The target is a MoaD/ThiS family protein from Thermofilum. The site is a patch of beta sheet with its adjoining loops, and the binder is an antibody Fv.

Target sequence: MGSGQVKIVFFGFLIDFFKGREHIFEVDSPVKIRDLLRKISPNFNFEVVVVVNDYPATMDSYARPGDIVKVFPHIGGG

Starting Fv: VH: EVKLEESGAELVRPGASVTLSCAASGYTFTDYPMHWVKQPPVGGLEWIGTLNLGYDYTAYNQNFKGRATLTADKSSSTAYMELRSLTSEDSAVYYCTRNNIPVSRLFFLAGMEYWGQGTSVTVSS VL: DIQMTQSPSSLSASLGGKVTITCQSSQDIKGYLGWYQHKPGKGPRLLIHYSSKLAPDIPSRFSGSGSGRDYSFSISNLEPEDTATYYCLQNSLSSNTFGAGTKLELK

Predicted starting complex, target first:
Amino acid sequence: MGSGQVKIVFFGFLIDFFKGREHIFEVDSPVKIRDLLRKISPNFNFEVVVVVNDYPATMDSYARPGDIVKVFPHIGGG
Amino acid sequence: EVKLEESGAELVRPGASVTLSCAASGYTFTDYPMHWVKQPPVGGLEWIGTLNLGYDYTAYNQNFKGRATLTADKSSSTAYMELRSLTSEDSAVYYCTRNNIPVSRLFFLAGMEYWGQGTSVTVSS
Amino acid sequence: DIQMTQSPSSLSASLGGKVTITCQSSQDIKGYLGWYQHKPGKGPRLLIHYSSKLAPDIPSRFSGSGSGRDYSFSISNLEPEDTATYYCLQNSLSSNTFGAGTKLELK
């Protein structure tokens, strides 16, 4: 409850696209992951794979204070 | 047919290092995570680490972090595990094993379906 | 790190009977758990993945269930070949943890 940090960790080409491997946000309530990504790069508009605290999630999932969000490039089906 | 062929038995001295190999065939090597699992002579199975070439991601059991290194050679479809600073507690059978679901399906977390035959490592003075 | 508590450590059962083995995790693992059979001189065999899904070629007399922190595995119509050690395994992105194992003996 209350404020804390959300850490976003990027993998692959996303490190260069988002201009850093790790980004830390101070938040005081749950925040949609898509909104955090757009704060880093306002015009990003492609698919990514989201993992929150080691389990699969989506860009429309909420990150809470203390969460670690790992973001991977979307690997197309074949 | 999916096959994982592991390297032969090793007899090594305490303090040394060993590198085990796992040659994969019958599938696209980079599409599936590869795991390494320890079977000690007494006690239960223990996960060592996972190499996910598709996402360029590697994870280690904290009990092995700093002593184990997972690598691969994509051109020969061969995974490697180096284990350093060996003690008698490292005497075990070591398996490589592959997930049943490929990384392209957005599920990284799947069962270990295909197993190598195991490599016996004996650490003795 | 996620701890897995597997019970019981050993059990004996009669041919044709049923046994149930449990695993409890130290935190919610979202159903990402498999069950494995391990016989001496052989590599482990995947029976169940994602808590309840049978692996290919595994008979339906093997079953799994559970959610959150509490998971169960059952074998019905026990056969002599079921003598083995059984393990649960939790899966997460950064770690995997085996339970301590359950030795099953048919009498």

All structures and binding outcomes here are predictions, with no experiment behind them. Binder residues carry HC or LC for the heavy or light chain, unprefixed residues are the target's, and numbering is sequential along each chain.

At the start, HC Y55, HC Y57 and HC F108 cover a hydrophobic surface formed by F11, V49, V51, F72 and I75. The light chain gathers around D54, Y55 and P56. Each design is made from the best one so far, the baseline, and compared with it.

With HC G54Y and HC F108I, the design is predicted to perform far worse than the baseline. HC G54 only grazes I75, while HC F108 rests on V49 and V51. The variant has no reliable pose, so I can't tell whether crowding at the glycine or losing the aromatic ring is responsible.

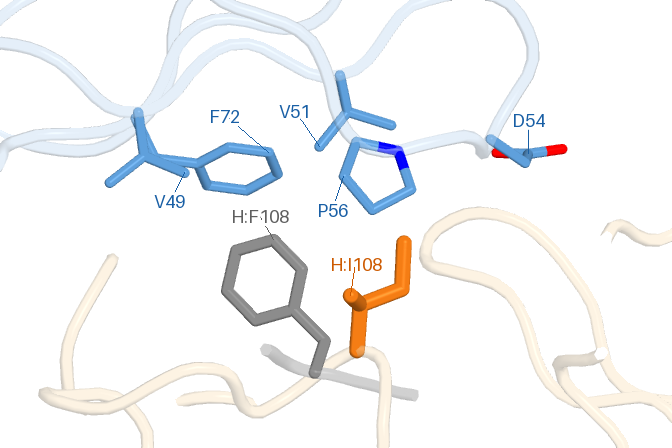
HC F108I, with the old side chain gray, the new one orange, and target V49, V51, D54, P56 and F72 blue. These views use one predicted model apiece and draw its polar contacts as dashes; the text counts only contacts that most of the models share.

LC I29S with LC Y32I leaves predicted binding about flat. LC position 29 skims Y55 either way, and LC I32 keeps the tyrosine's contact with Y55 but loses P56. Meanwhile HC L106 picks up P56 and LC S94 adds a backbone hydrogen bond to D54, which may compensate. Neither edit is kept.

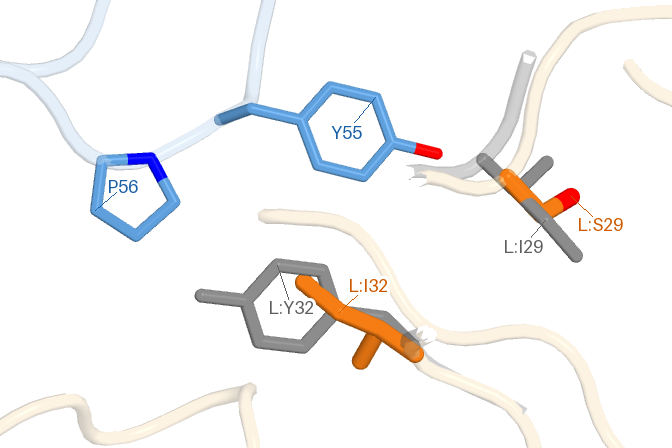
LC Y32I and LC I29S beside target Y55 and P56.

For LC N91R, binding is expected to rise, and this becomes the baseline. The arginine, like the asparagine, hardly reaches Y55. HC L106 now lies against P56, but it did so in the previous design without a net gain, so the contacts don't really explain the improvement.

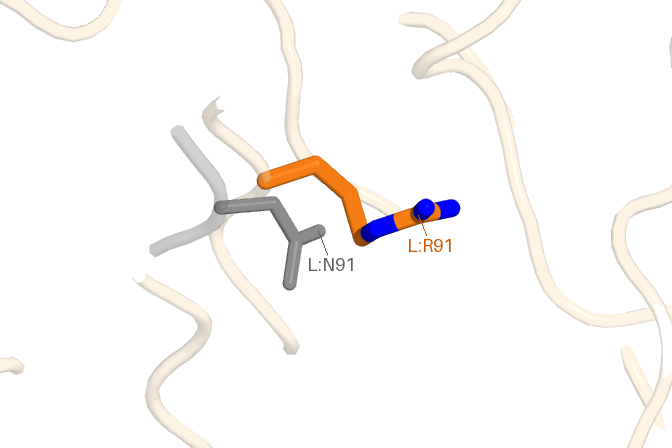
LC N91R, with no target residue near enough to draw.

With HC Y55F and LC S95R, the modelled hold on the target loosens sharply. HC Y55 sits against V49, F72 and I75, and LC S95 just brushes D54. One edit removes a hydroxyl and the other puts a long, charged side chain into CDR-L3. With no dependable pose afterward, this design alone can't separate them.

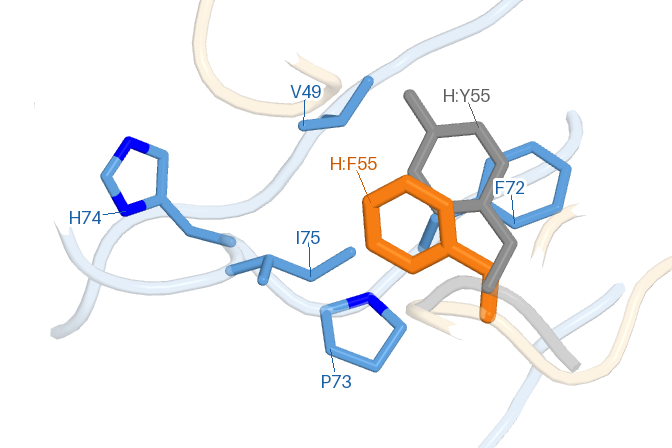
HC Y55F laid onto the earlier pose, with target V49, F72, P73, H74 and I75.

HC R105E makes the binder about as sticky as before in the prediction, and is not kept. The arginine has no steady partner, the glutamate only grazes G78, and HC Y57 loses its contact with F72. That a charge reversal matters so little suggests the target makes little use of this charge.

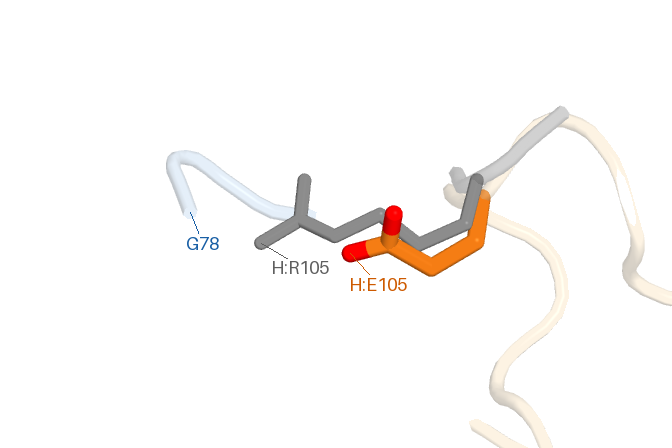
HC R105E near target G78.

HC R105Y with LC R91Y is a large predicted loss for binding. Neither arginine has much direct contact, yet the variant can't be placed with confidence. I suspect LC R91Y, since arginine helped there and HC position 105 tolerated glutamate, but a ring at either position could disturb the loops.

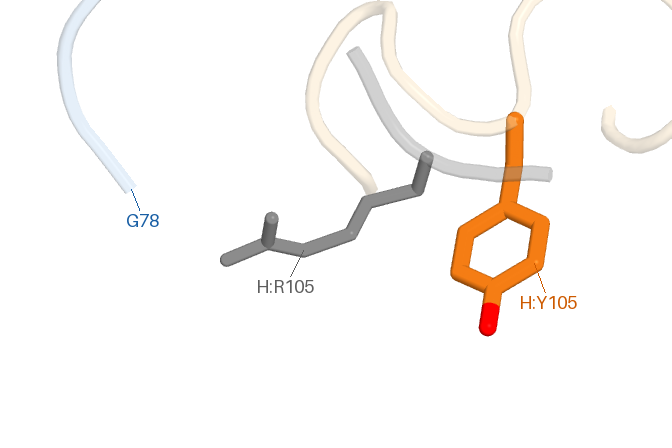
HC R105Y superposed on the earlier pose, near target G78.

The design carrying HC L109F and LC S92A is computed to fare much worse than the baseline. HC L109 leans on P56, while LC S92 hydrogen-bonds to D54 and fits against D54 and Y55. No trustworthy pose remains. Alanine lacks the serine's hydroxyl and phenylalanine may crowd the proline, so either could contribute.

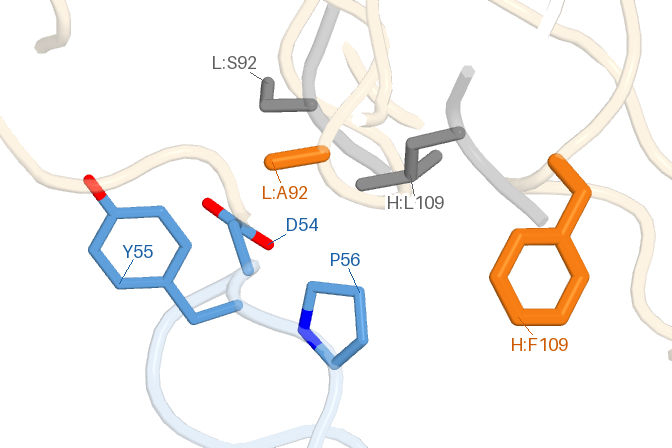
LC S92A and HC L109F with target D54, Y55 and P56.

HC G54F with LC S92Y sends predicted binding far down. Both put rings where small residues sit, the glycine at the edge of I75 and the serine snug against D54 and Y55. The pose becomes uncertain. Crowding is plausible, though neither edit is tested alone.

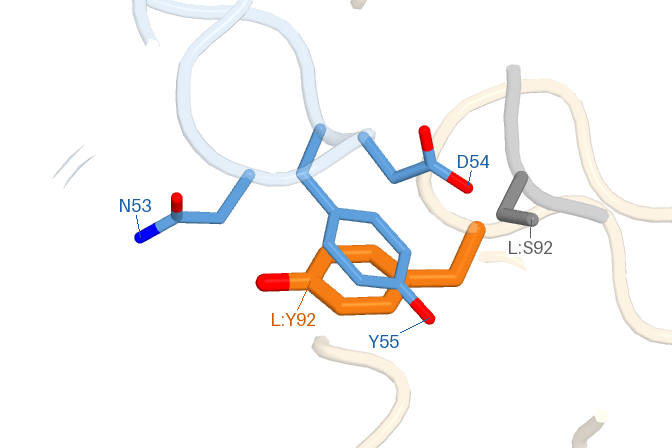
LC S92Y laid onto the earlier pose, with target N53, D54 and Y55.

For HC D31H with HC Y55F, binding is expected to strengthen, and both edits join LC N91R in the baseline. Where the aspartate scarcely met I75, HC H31 now lies against it, while HC F55 keeps V49 and F72 but gives up I75. A histidine ring probably suits that greasy neighbor better than a carboxylate, although the credit belongs to the pair. HC Y55F is evidently acceptable here, which points toward LC S95R in the earlier loss.

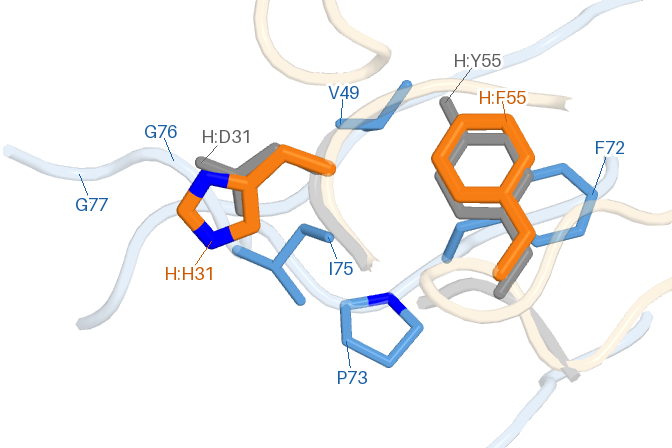
HC Y55F and HC D31H with target V49, F72, P73, I75, G76 and G77.

With HC L106V and LC Y32M, the predicted grip weakens greatly. HC L106 brushes P56 and A57, and the valine brushes only P56. The methionine retains Y55 but loses P56. Thinner cover around the proline may matter, but LC Y32I lost the same contact in a neutral design, so that explanation is incomplete.

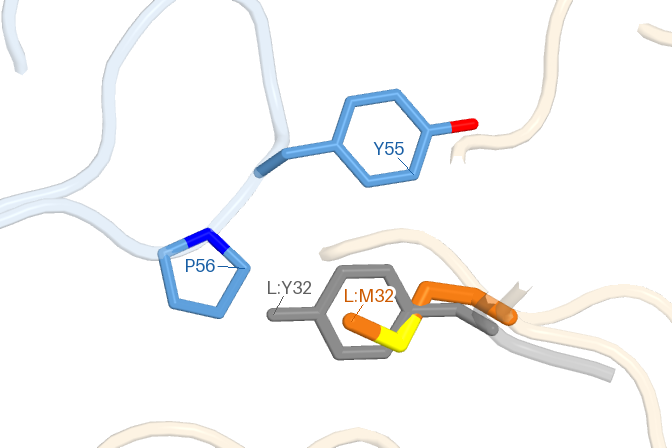
LC Y32M beside target Y55 and P56.

HC Y57H with LC L93V renders the modelled binder much less sticky. The histidine still meets F11 and F72, while the shorter valine keeps V51 and D54 but loses F72 and the main-chain hydrogen bond to D54. HC F55 also comes off V49, and LC S92 no longer nestles against D54. The valine looks the likelier cause, though the loosening spans both chains.

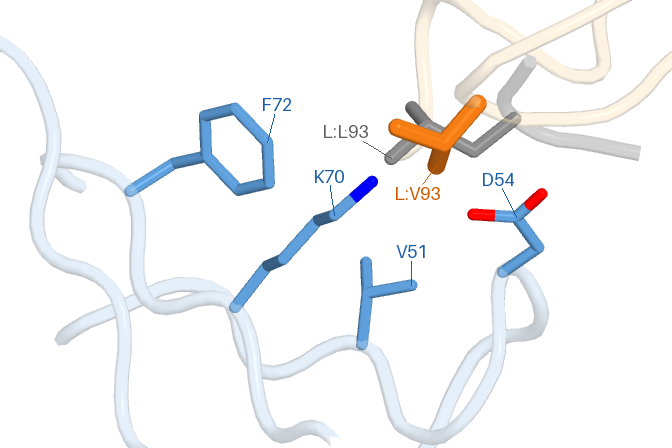
LC L93V with target V51, D54, K70 and F72.

LC S92R with LC L93R is a heavy loss for computed binding. Both original residues hydrogen-bond to D54, and the leucine also covers V51 and F72. Arginine might seem a natural partner for an aspartate, but no convincing pose emerges. Probably these long, charged side chains fit poorly on a close, partly hydrophobic surface.

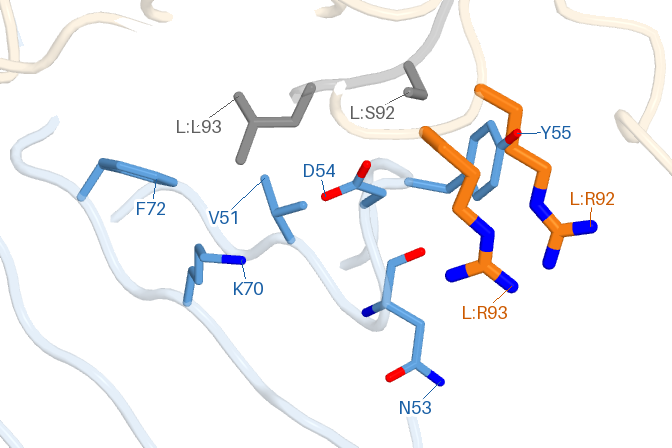
LC L93R and LC S92R superposed on the earlier pose, with target V51, N53, D54, Y55, K70 and F72.

The LC K30T design is predicted to perform far below the baseline. The lysine lies against Y55, presumably using its long aliphatic stem, whereas threonine hardly reaches it. HC S104 gains packing and a hydrogen bond to the backbone of I75, but these don't make up the difference.

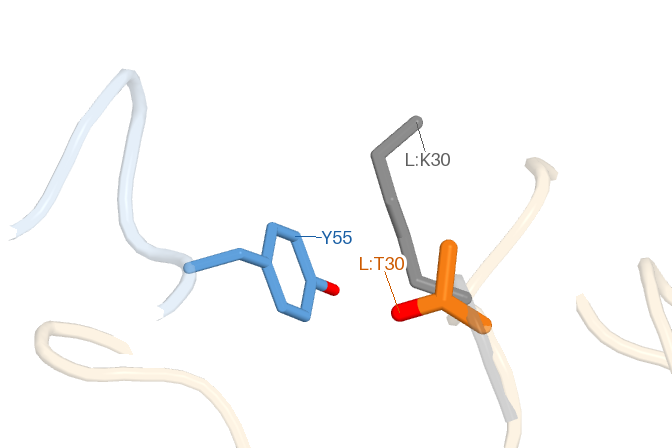
LC K30T beside target Y55.

LC K30I takes predicted binding steeply down. Isoleucine does preserve the packing against Y55, and HC R105 gains a hydrogen bond to the G78 backbone, so the contacts don't account for the loss. Taken with the threonine result, this suggests that lysine's charge or flexibility matters, or that the loop dislikes beta-branching here.

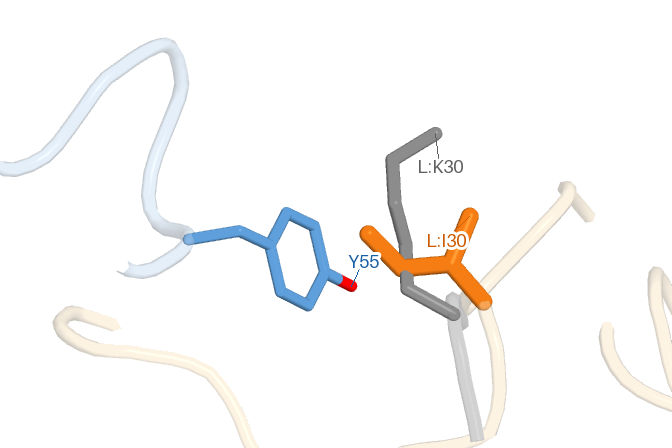
LC K30I beside target Y55.

For HC F55S with LC S94H, binding is expected to fall a long way. Serine removes the ring covering V49 and F72, and histidine replaces a small residue that hydrogen-bonds to D54. The variant has no reliable placement, and damage on either side of the site could explain it.

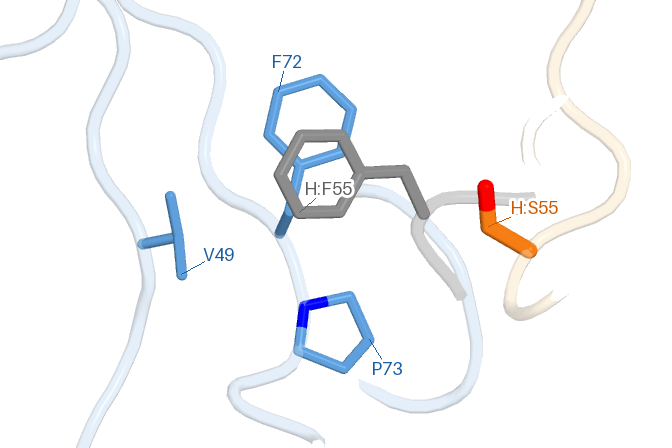
HC F55S laid onto the earlier pose, with target V49, F72 and P73.

With LC I29V, the modelled hold is essentially unchanged, and the baseline stays. Both side chains only skim Y55. Serine here was also part of a neutral design, so the position appears to contribute little directly.

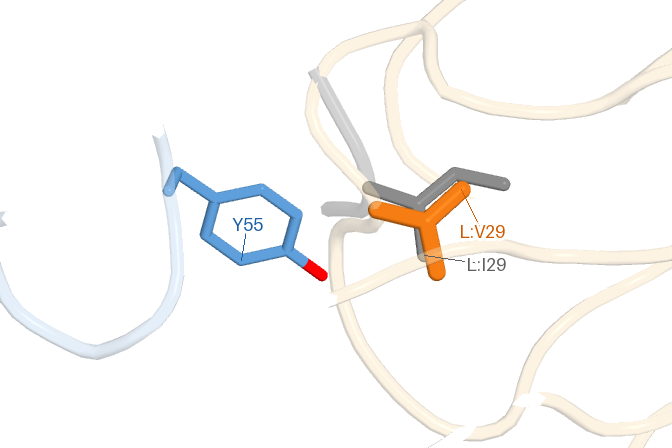
LC I29V near target Y55.

HC L109V leaves the binder less sticky in the prediction, and is dropped. Valine still meets P56 as the leucine did, and HC F55 gains I75, but LC S92 loses its packing against D54. The shorter side chain may shift how the Fv sits on that loop.

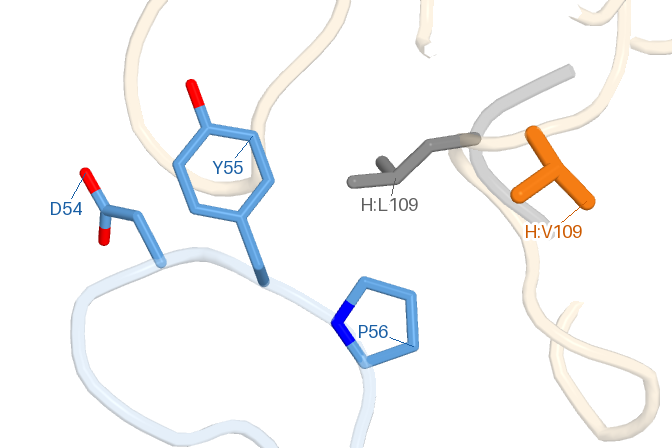
HC L109V with target D54, Y55 and P56.

The best design overall carries HC D31H, HC Y55F and LC N91R. It is predicted to bind far better than the starting Fv, with a confidently modelled interface.

Final Fv: VH: EVKLEESGAELVRPGASVTLSCAASGYTFTHYPMHWVKQPPVGGLEWIGTLNLGFDYTAYNQNFKGRATLTADKSSSTAYMELRSLTSEDSAVYYCTRNNIPVSRLFFLAGMEYWGQGTSVTVSS VL: DIQMTQSPSSLSASLGGKVTITCQSSQDIKGYLGWYQHKPGKGPRLLIHYSSKLAPDIPSRFSGSGSGRDYSFSISNLEPEDTATYYCLQRSLSSNTFGAGTKLELK

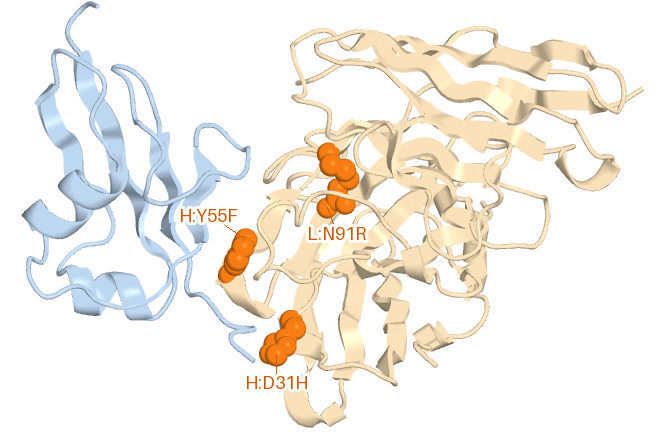
The whole final complex, with the target pale blue, the binder pale orange, and side chains that differ from the start as orange spheres.

On the target's hydrophobic face, the predictions favor rings and nonpolar side chains: HC F55 on V49 and F72, HC Y57 on F11 and F72, HC F108 on V51 and P56, and HC H31 with HC V103 on I75. Around D54 they favor small hydrogen-bonding residues, LC S92 and LC S94, flanking LC L93, which pairs with the target backbone and reaches V51 and F72. Y55 and P56 are covered by LC K30, LC Y32 and HC L109, and arginine is favored at LC position 91 despite little direct contact.

The clearest things to avoid, from single edits, are threonine or isoleucine in place of LC K30 and valine in place of HC L109. Paired edits argue, less certainly, against rings at HC G54, bulky residues at the CDR-L3 serines, shortening or charging LC L93, and stripping the rings from HC F55 or HC F108.